Researcher: The target is a Bacillus oxidoreductase of the short-chain dehydrogenase/reductase family, possibly just one domain of it.

Target sequence: MNKLKGKIALVTGASRGIGRSIALHLAQAGALVVVHYSKRKEEAESVVDQIKQDGGSAFAISADLSTFNGINKLYAMMVNLFKNI

Starting antibody Fv, heavy chain (HC) and light chain (LC), each numbered sequentially: VH: EVQLQESGPSLVKPSQTLSLTCSVTGDSISSGGWSWIRKFPGNKLEYMGYIGYSGATRYHPSLKSRISITRDTSKNQHYLQLSSVTTEDTATYYCANMLSDYWGEGTLVTVSA VL: DIVLTQSPATLSVTPGDSVSLSCRASQSVQIPLHWYQQKSHESPRLLIKYTTMLESGIPSRFSGSGSGTDFTLSINSVETEDFGMYFCQQDYSNPYTFGGGTKLEIK

The predicted pose of the binder on its target:
Amino acid sequence: MNKLKGKIALVTGASRGIGRSIALHLAQAGALVVVHYSKRKEEAESVVDQIKQDGGSAFAISADLSTFNGINKLYAMMVNLFKNI
Amino acid sequence: EVQLQESGPSLVKPSQTLSLTCSVTGDSISSGGWSWIRKFPGNKLEYMGYIGYSGATRYHPSLKSRISITRDTSKNQHYLQLSSVTTEDTATYYCANMLSDYWGEGTLVTVSA
Amino acid sequence: DIVLTQSPATLSVTPGDSVSLSCRASQSVQIPLHWYQQKSHESPRLLIKYTTMLESGIPSRFSGSGSGTDFTLSINSVETEDFGMYFCQQDYSNPYTFGGGTKLEIK
Repeated sequence: MNKLKGKIALVTGASRGIGRSIALHLAQAGALVVVHYSKRKEEAESVVDQIKQDGGSAFAISADLSTFNGINKLYAMMVNLFKNI
Repeated sequence: EVQLQESGPSLVKPSQTLSLTCSVTGDSISSGGWSWIRKFPGNKLEYMGYIGYSGATRYHPSLKSRISITRDTSKNQHYLQLSSVTTEDTATYYCANMLSDYWGEGTLVTVSA
Repeated sequence: DIVLTQSPATLSVTPGDSVSLSCRASQSVQIPLHWYQQKSHESPRLLIKYTTMLESGIPSRFSGSGSGTDFTLSINSVETEDFGMYFCQQDYSNPYTFGGGTKLEIK
């Protein structure tokens, strides 16, 4: 299933729970998934590994969304990643 | 400080199994994923495979029938085995966590009769 | 397999020159395109990850740009320690692949 081929999806809080399930499903649909986490790096990287094992594409980024500075950090990272797309 | 070191034989005969060890210090191998890369004569790099956080592996499809990447978390080591080698497997072999920029020094393995 | 074609194969410059190294992918790799430097008898060193993200400790004269199939590593005012091999690498799709490299050498 490739309904999202060529699309990029940011999933916040994607290291476990509902976010993890969303990241896996979006990758199964063909999206490049950006797996956001706050503290659980190892769990986020495990989500990335699972997506890649299933033939998809993903990478992880960290930001603390409980603070204004953390939200701004995530925004700046996403702008930087997309500035030439 | 994380350090990686490859070890193993520098000379292997054709048809034998190439076995290399990557020893990791300064972090647990269960907290990261680890790759094997080789550089052929002429500066061509090949991504061979990966062992992830869970111990799951991904291999280059052309190597799938000959490659095994394993780990021993109690020794903080991961291993490359490449069976049925030929002279075309002569290369410098690196272990790495590529996007954390952790690399071993590389070890030259020559396959020669 | 996604083939990464780097050009030029060799780039001869004088320190102080600014240069651009090209990496073209045979099909889209979107964002997961990374740049490595490798000097003689050394291990690779990560310069740029995810097309544009400068790795910690890398001088700001290095920058990455591009998307999809056309990628550029730029070095503003080359210094003597910058001479060596440069490789692009994609981990978008298995098998993950490297470009053939560009040798940056002193004119």

Modeller: Every structure and outcome here is a model prediction, and none is an experimental result.

Researcher: True or false: LC T52V, in CDR-L2, is predicted to cost some binding.

Modeller: False; predicted binding holds about level. Threonine hydrogen-bonds to target N80, while the similarly sized valine rests against N80 and L81. Nonpolar contact may offset the lost bond. The starting design remains the reference, our best so far.

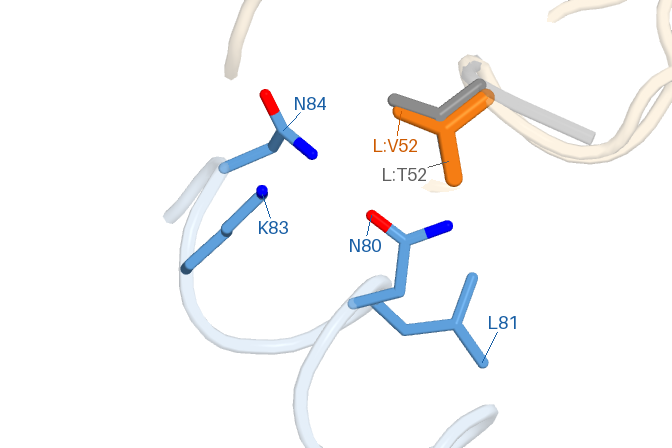
LC T52V with target N80 and L81, showing the old side chain in gray, the new in orange and target residues in blue. Throughout, dashed lines are the polar contacts of just the one model drawn; the text follows the consensus of the predictions, so the two can differ.

Researcher: Does LC Y92W, in CDR-L3, help or hurt in the model?

Modeller: It hurts badly. Tyrosine lies against target S57 and hydrogen-bonds to it through the backbone. Tryptophan keeps the contact without the bond, and despite new contacts elsewhere, LC Q30 leaves target L32. The larger ring probably disturbs the loop's seating.

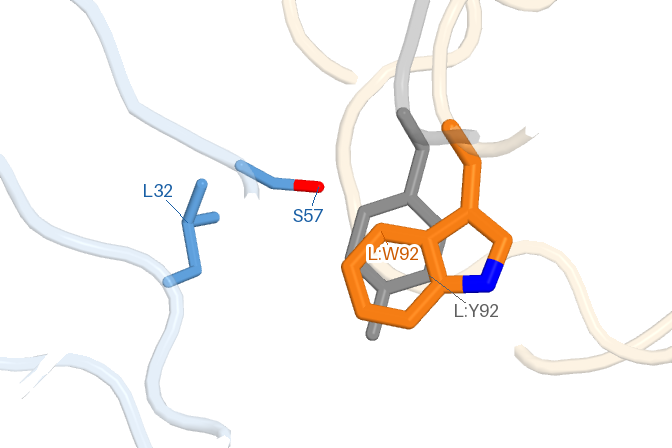
LC Y92W with target L32 and S57.

Researcher: Is LC P32F, in CDR-L1, tolerated without loss of predicted affinity?

Modeller: No, the predicted loss is large. Proline sits on target L32. Phenylalanine also reaches S57 and F59, but the pose shifts and HC T57 loses its backbone hydrogen bond to target Q53. The ring seems too bulky for this spot.

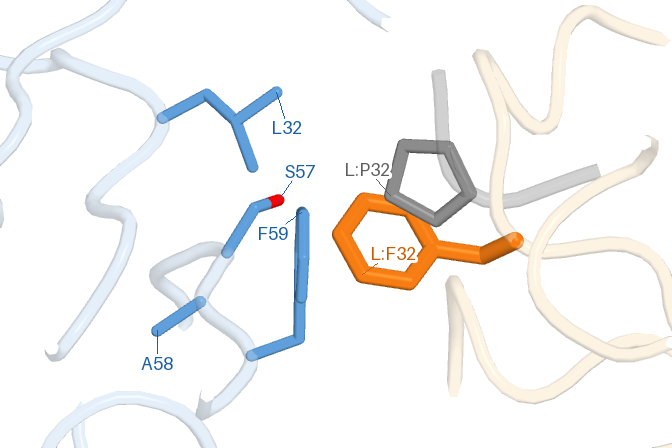
LC P32F with target L32, S57 and F59.

Researcher: Is HC Y53R, in CDR-H2, a predicted improvement?

Modeller: No, a regression. Tyrosine lies along target helix residues E42 and E45, with a backbone hydrogen bond to D49. Arginine loses that bond, gaining one to the E42 backbone and contact with S46. It forms no salt bridge here, so its charge may bring little return.

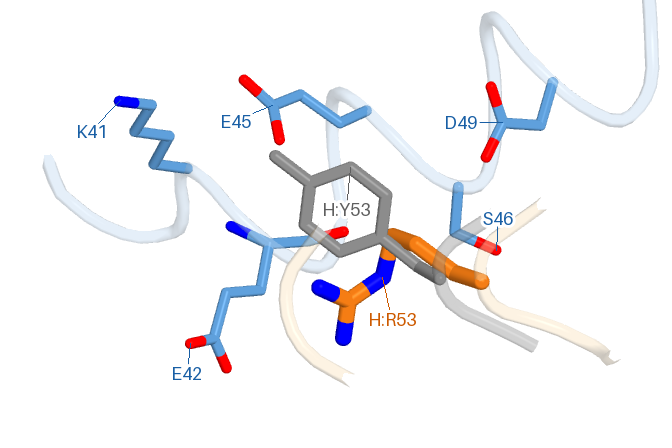
HC Y53R with target E42, E45, S46 and D49.

Researcher: True or false: combining LC Q30W and I31V in CDR-L1 with LC Y92N would weaken predicted binding.

Modeller: True, severely, and no reliable pose emerges. In the reference, Q30 touches target G6 and L32, Y92 holds S57, and I31 nestles among I8, L32, F59, L81, F82 and I85. Shortening I31 could loosen that hydrophobic cluster, but no single mutation can be blamed.

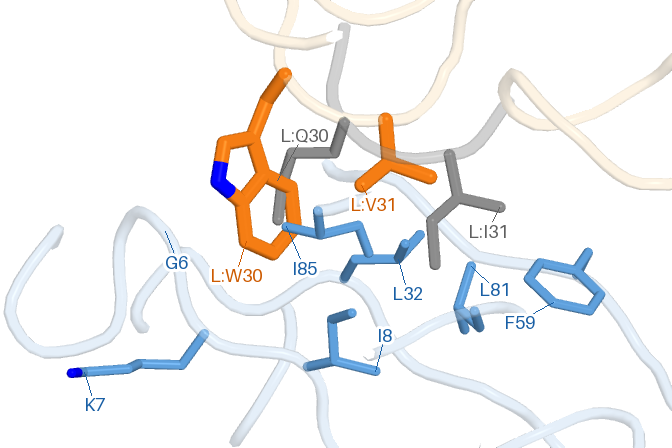
LC Q30W and I31V with target G6, I8, L32, F59, L81 and I85.

Researcher: Does HC S31N, in CDR-H1, help or hurt predicted binding?

Modeller: Neither. Serine only grazes target E42, and asparagine does the same, as might be expected at the rim of the interface.

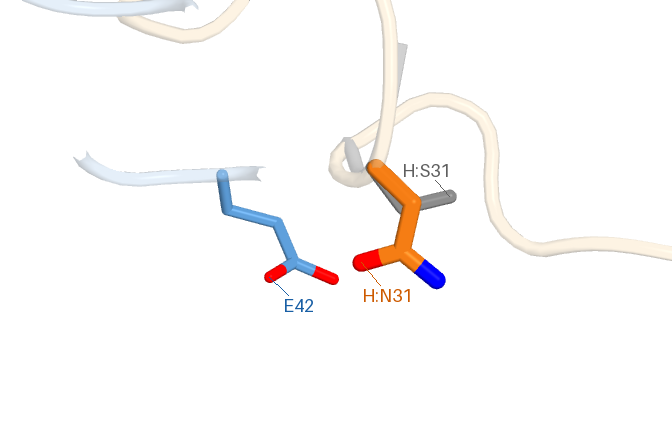
HC S31N with target E42.

Researcher: Is LC M53I, in CDR-L2, tolerated in the model?

Modeller: Yes, with predicted affinity about unchanged. Flexible methionine and branched isoleucine both lean on target L81, suggesting that either hydrophobic shape serves. The reference stays.

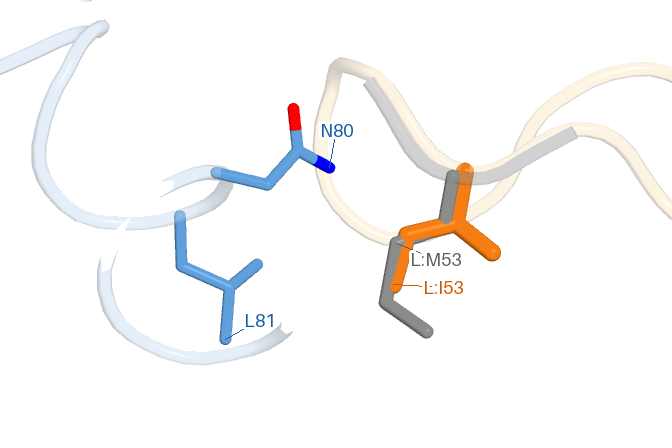
LC M53I with target N80 and L81.

Researcher: Does HC S31K improve predicted binding?

Modeller: No, it is neither better nor worse. Lysine makes fuller contact with target E42 than serine does, but no salt bridge. Elsewhere, LC S67 gains contact with target N84 while LC I31 loses I85.

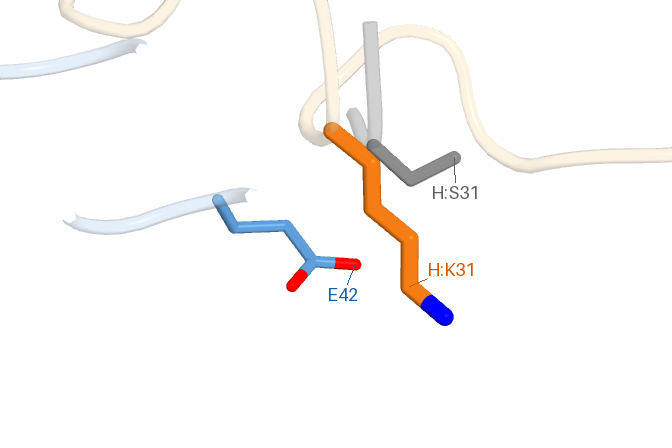
HC S31K with target E42.

Researcher: True or false: LC P32L is expected to give up some binding.

Modeller: True, predicted binding falls. Leucine keeps proline's contact with target L32 and adds F59, but HC Y50, in CDR-H2, loses its hydrogen bond and packing with target D49. As with phenylalanine, extra reach here comes with losses on the HC side, so proline's compactness or rigidity may matter.

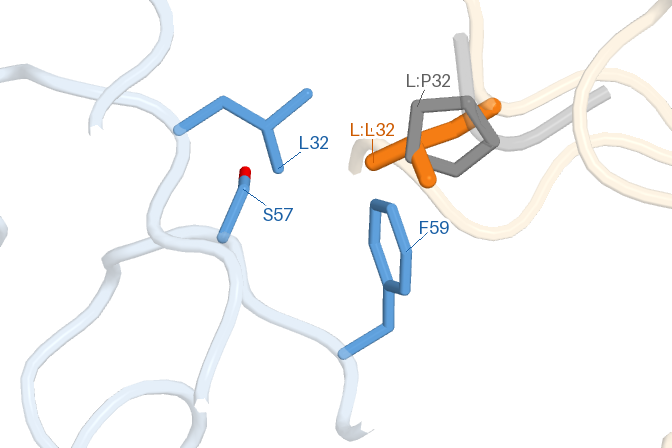
LC P32L with target L32, S57 and F59.

Researcher: Does the model have HC R58E, in CDR-H2, helping or hurting?

Modeller: Hurting greatly, with the pose left uncertain. Arginine rests against target K52 despite their like charges, so glutamate might seem a natural fit. Target D49 is also nearby, though, and may repel an acid in this setting. Without a dependable structure, that is conjecture.

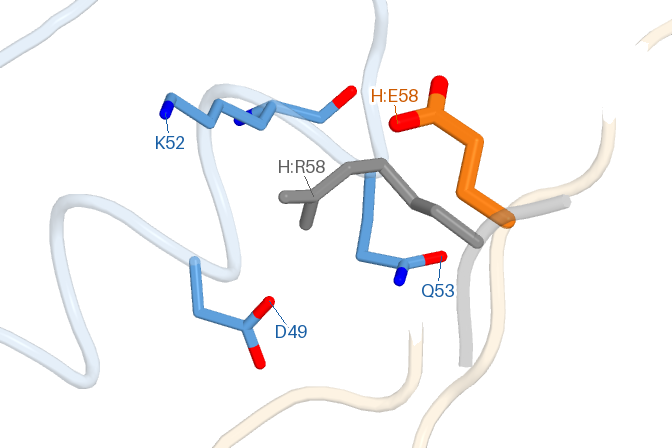
HC R58E with target D49, K52 and Q53.

Researcher: Are HC Y50F, LC Y50F in CDR-L2 and LC D91R in CDR-L3 tolerated together?

Modeller: No, predicted affinity drops sharply and the model settles on no pose. In the reference, HC Y50 hydrogen-bonds to target D49, LC Y50 touches F59, and LC D91 forms a salt bridge with K52. Removing the HC hydroxyl and facing K52 with a positive charge are both plausible causes, which this trial cannot separate.

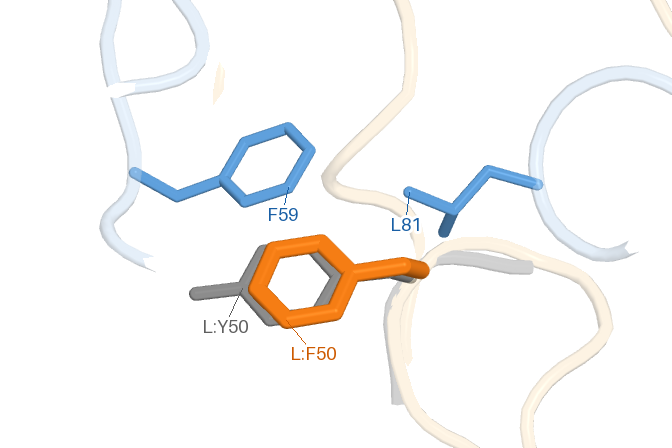
LC Y50F, laid onto the reference pose, with target F59 and L81.

Researcher: Is LC Y50L an improvement in the predictions?

Modeller: Yes, and it becomes the reference. Leucine meets target F59 just as tyrosine does, and the contact changes lie elsewhere. HC Y53 gains a hydrogen bond to target E45, LC Y92 reaches L32, and HC R58 no longer has its charge close to K52, though LC Q30 loses G6. The smaller side chain may let the whole Fv settle better.

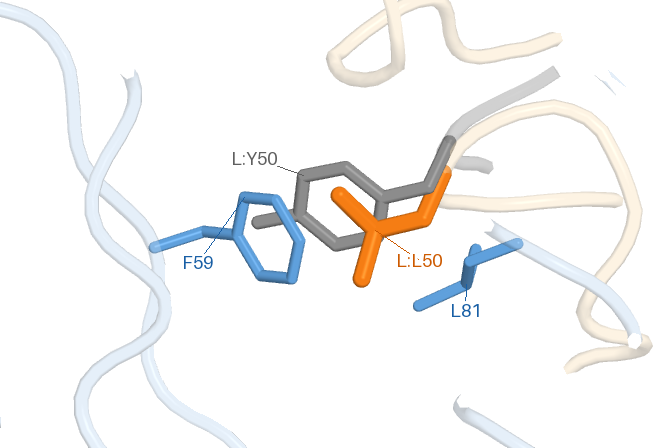
LC Y50L with target F59 and L81.

Researcher: True or false: HC M98L in CDR-H3, with LC P32L and LC L50Y, would cost predicted binding.

Modeller: True, a great deal. Neither residue at HC 98 touches the target steadily, and the LC positions still meet target L32 and F59. However, the bond from HC Y53 to target E45 disappears, as does the contact of LC Y92 with L32. That fits with undoing Y50L, and P32L is unfavorable alone, but each mutation's share is unknown.

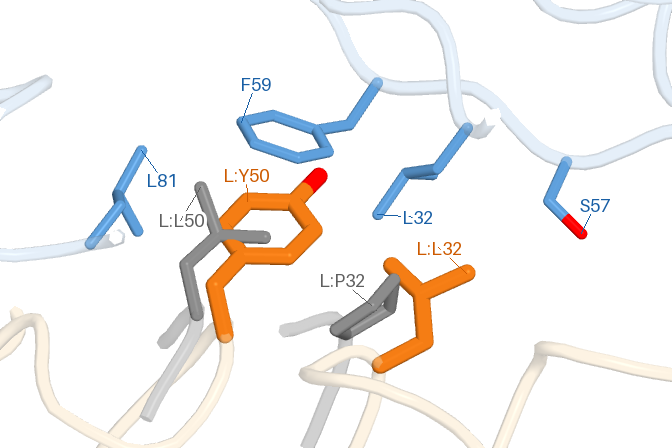
LC P32L and L50Y with target L32, S57, F59 and L81.

Researcher: With LC L50 in place, does LC Y92W help or hurt the prediction?

Modeller: It hurts heavily again, this time leaving no trustworthy pose. Tyrosine now touches both target L32 and S57 and keeps its backbone bond to S57. Tryptophan seems a poor fit in either background.

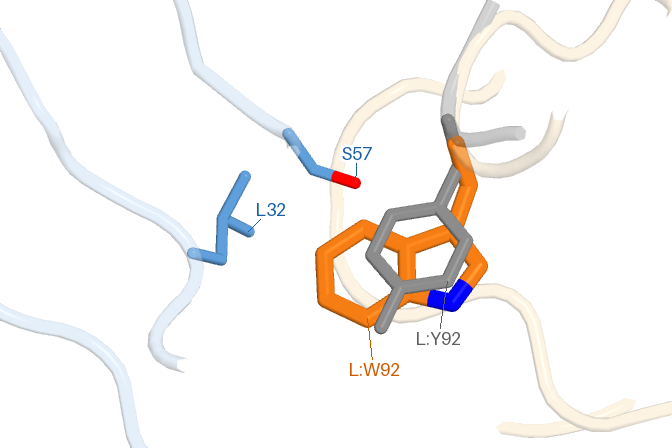
LC Y92W, laid onto the reference pose, with target L32 and S57.

Researcher: Does this reference tolerate LC P32F?

Modeller: No, much of the predicted affinity is lost, and the binder cannot be placed with confidence. Proline still sits on target L32, and the smaller residue at LC 50 apparently does not make room for a ring here.

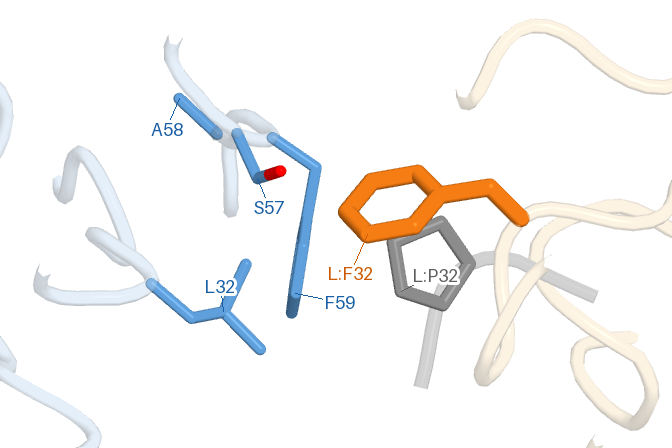
LC P32F with target L32, S57 and F59.

Researcher: Do HC Y53R and R58D, together with HC L99R in CDR-H3, improve predicted binding?

Modeller: Yes, and this variant, which keeps LC L50, is the new reference. R53 gives up tyrosine's hydrogen bonds to target E45 and D49 but forms a salt bridge with E42. Position 58 gives up contact with K52 and a salt bridge to D49, leaving aspartate with no steady partner. At 99, leucine only leans on E45, whereas arginine bridges both E45 and D49, though it comes near the positive K52.

Researcher: How does that square with the earlier trials at 53 and 58?

Modeller: Y53R and an acid at 58 are each unfavorable alone in the starting design, so context seems to matter. R99 may take over D49 from R58 and E45 from Y53, freeing R53 to pair with E42. No trial isolates that, so the credit belongs to the combination.

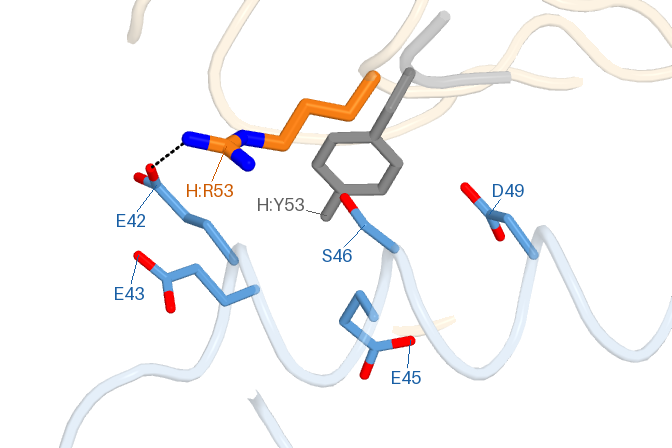
HC Y53R with target E42, E45, S46 and D49.

Researcher: True or false: HC G52R, in CDR-H2, would lower predicted binding.

Modeller: True, it comes out worse. Glycine hardly reaches target D49. Arginine forms a salt bridge with it, hydrogen-bonds to its backbone and lies against K52 and Q53, but HC Y50 stops packing on D49. With HC R99 already there, another arginine may crowd the site or concentrate too much positive charge.

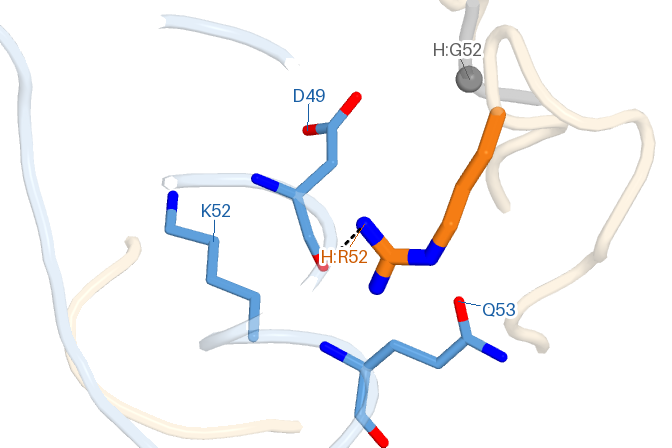
HC G52R with target D49, K52 and Q53.

Researcher: Which design is best overall?

Modeller: The one carrying LC Y50L with HC Y53R, R58D and L99R. It is predicted to bind better than the start, and its modelled interface is confident.

Final sequence: VH: EVQLQESGPSLVKPSQTLSLTCSVTGDSISSGGWSWIRKFPGNKLEYMGYIGRSGATDYHPSLKSRISITRDTSKNQHYLQLSSVTTEDTATYYCANMRSDYWGEGTLVTVSA VL: DIVLTQSPATLSVTPGDSVSLSCRASQSVQIPLHWYQQKSHESPRLLIKLTTMLESGIPSRFSGSGSGTDFTLSINSVETEDFGMYFCQQDYSNPYTFGGGTKLEIK

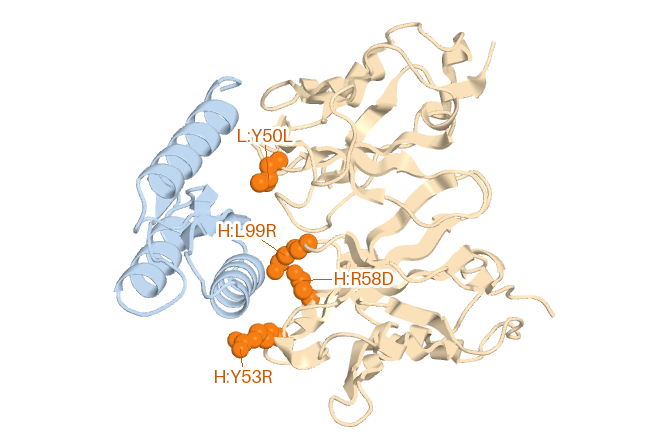
The whole final complex, with the target in pale blue, the binder in pale orange and side chains that differ from the start as orange spheres.

Researcher: What does this target want from a binder?

Modeller: The predictions favor compact hydrophobic side chains against the target's strand residues I8, L32 and F59 and helix residues L81 and F82. LC I31 sits at the center, with proline at LC 32, leucine preferred to tyrosine at LC 50, and methionine or isoleucine at LC 53. Beside them, LC Y92 holds target S57.

On the charged helix, they favor complementary partners spread along its length: HC R53 for target E42, HC R99 for E45 and D49, the HC Y50 hydroxyl for D49, and LC D91 for K52. The two arginines are supported only as a set with HC D58. HC 31 and LC 52 accept the substitutions tried, without gain.

The predictions argue against larger residues at LC 32, tryptophan at LC 92, an added arginine at HC 52, and making HC Y53R or R58E alone. Several of these add local contacts while others are lost, so judge each mutation across the whole interface.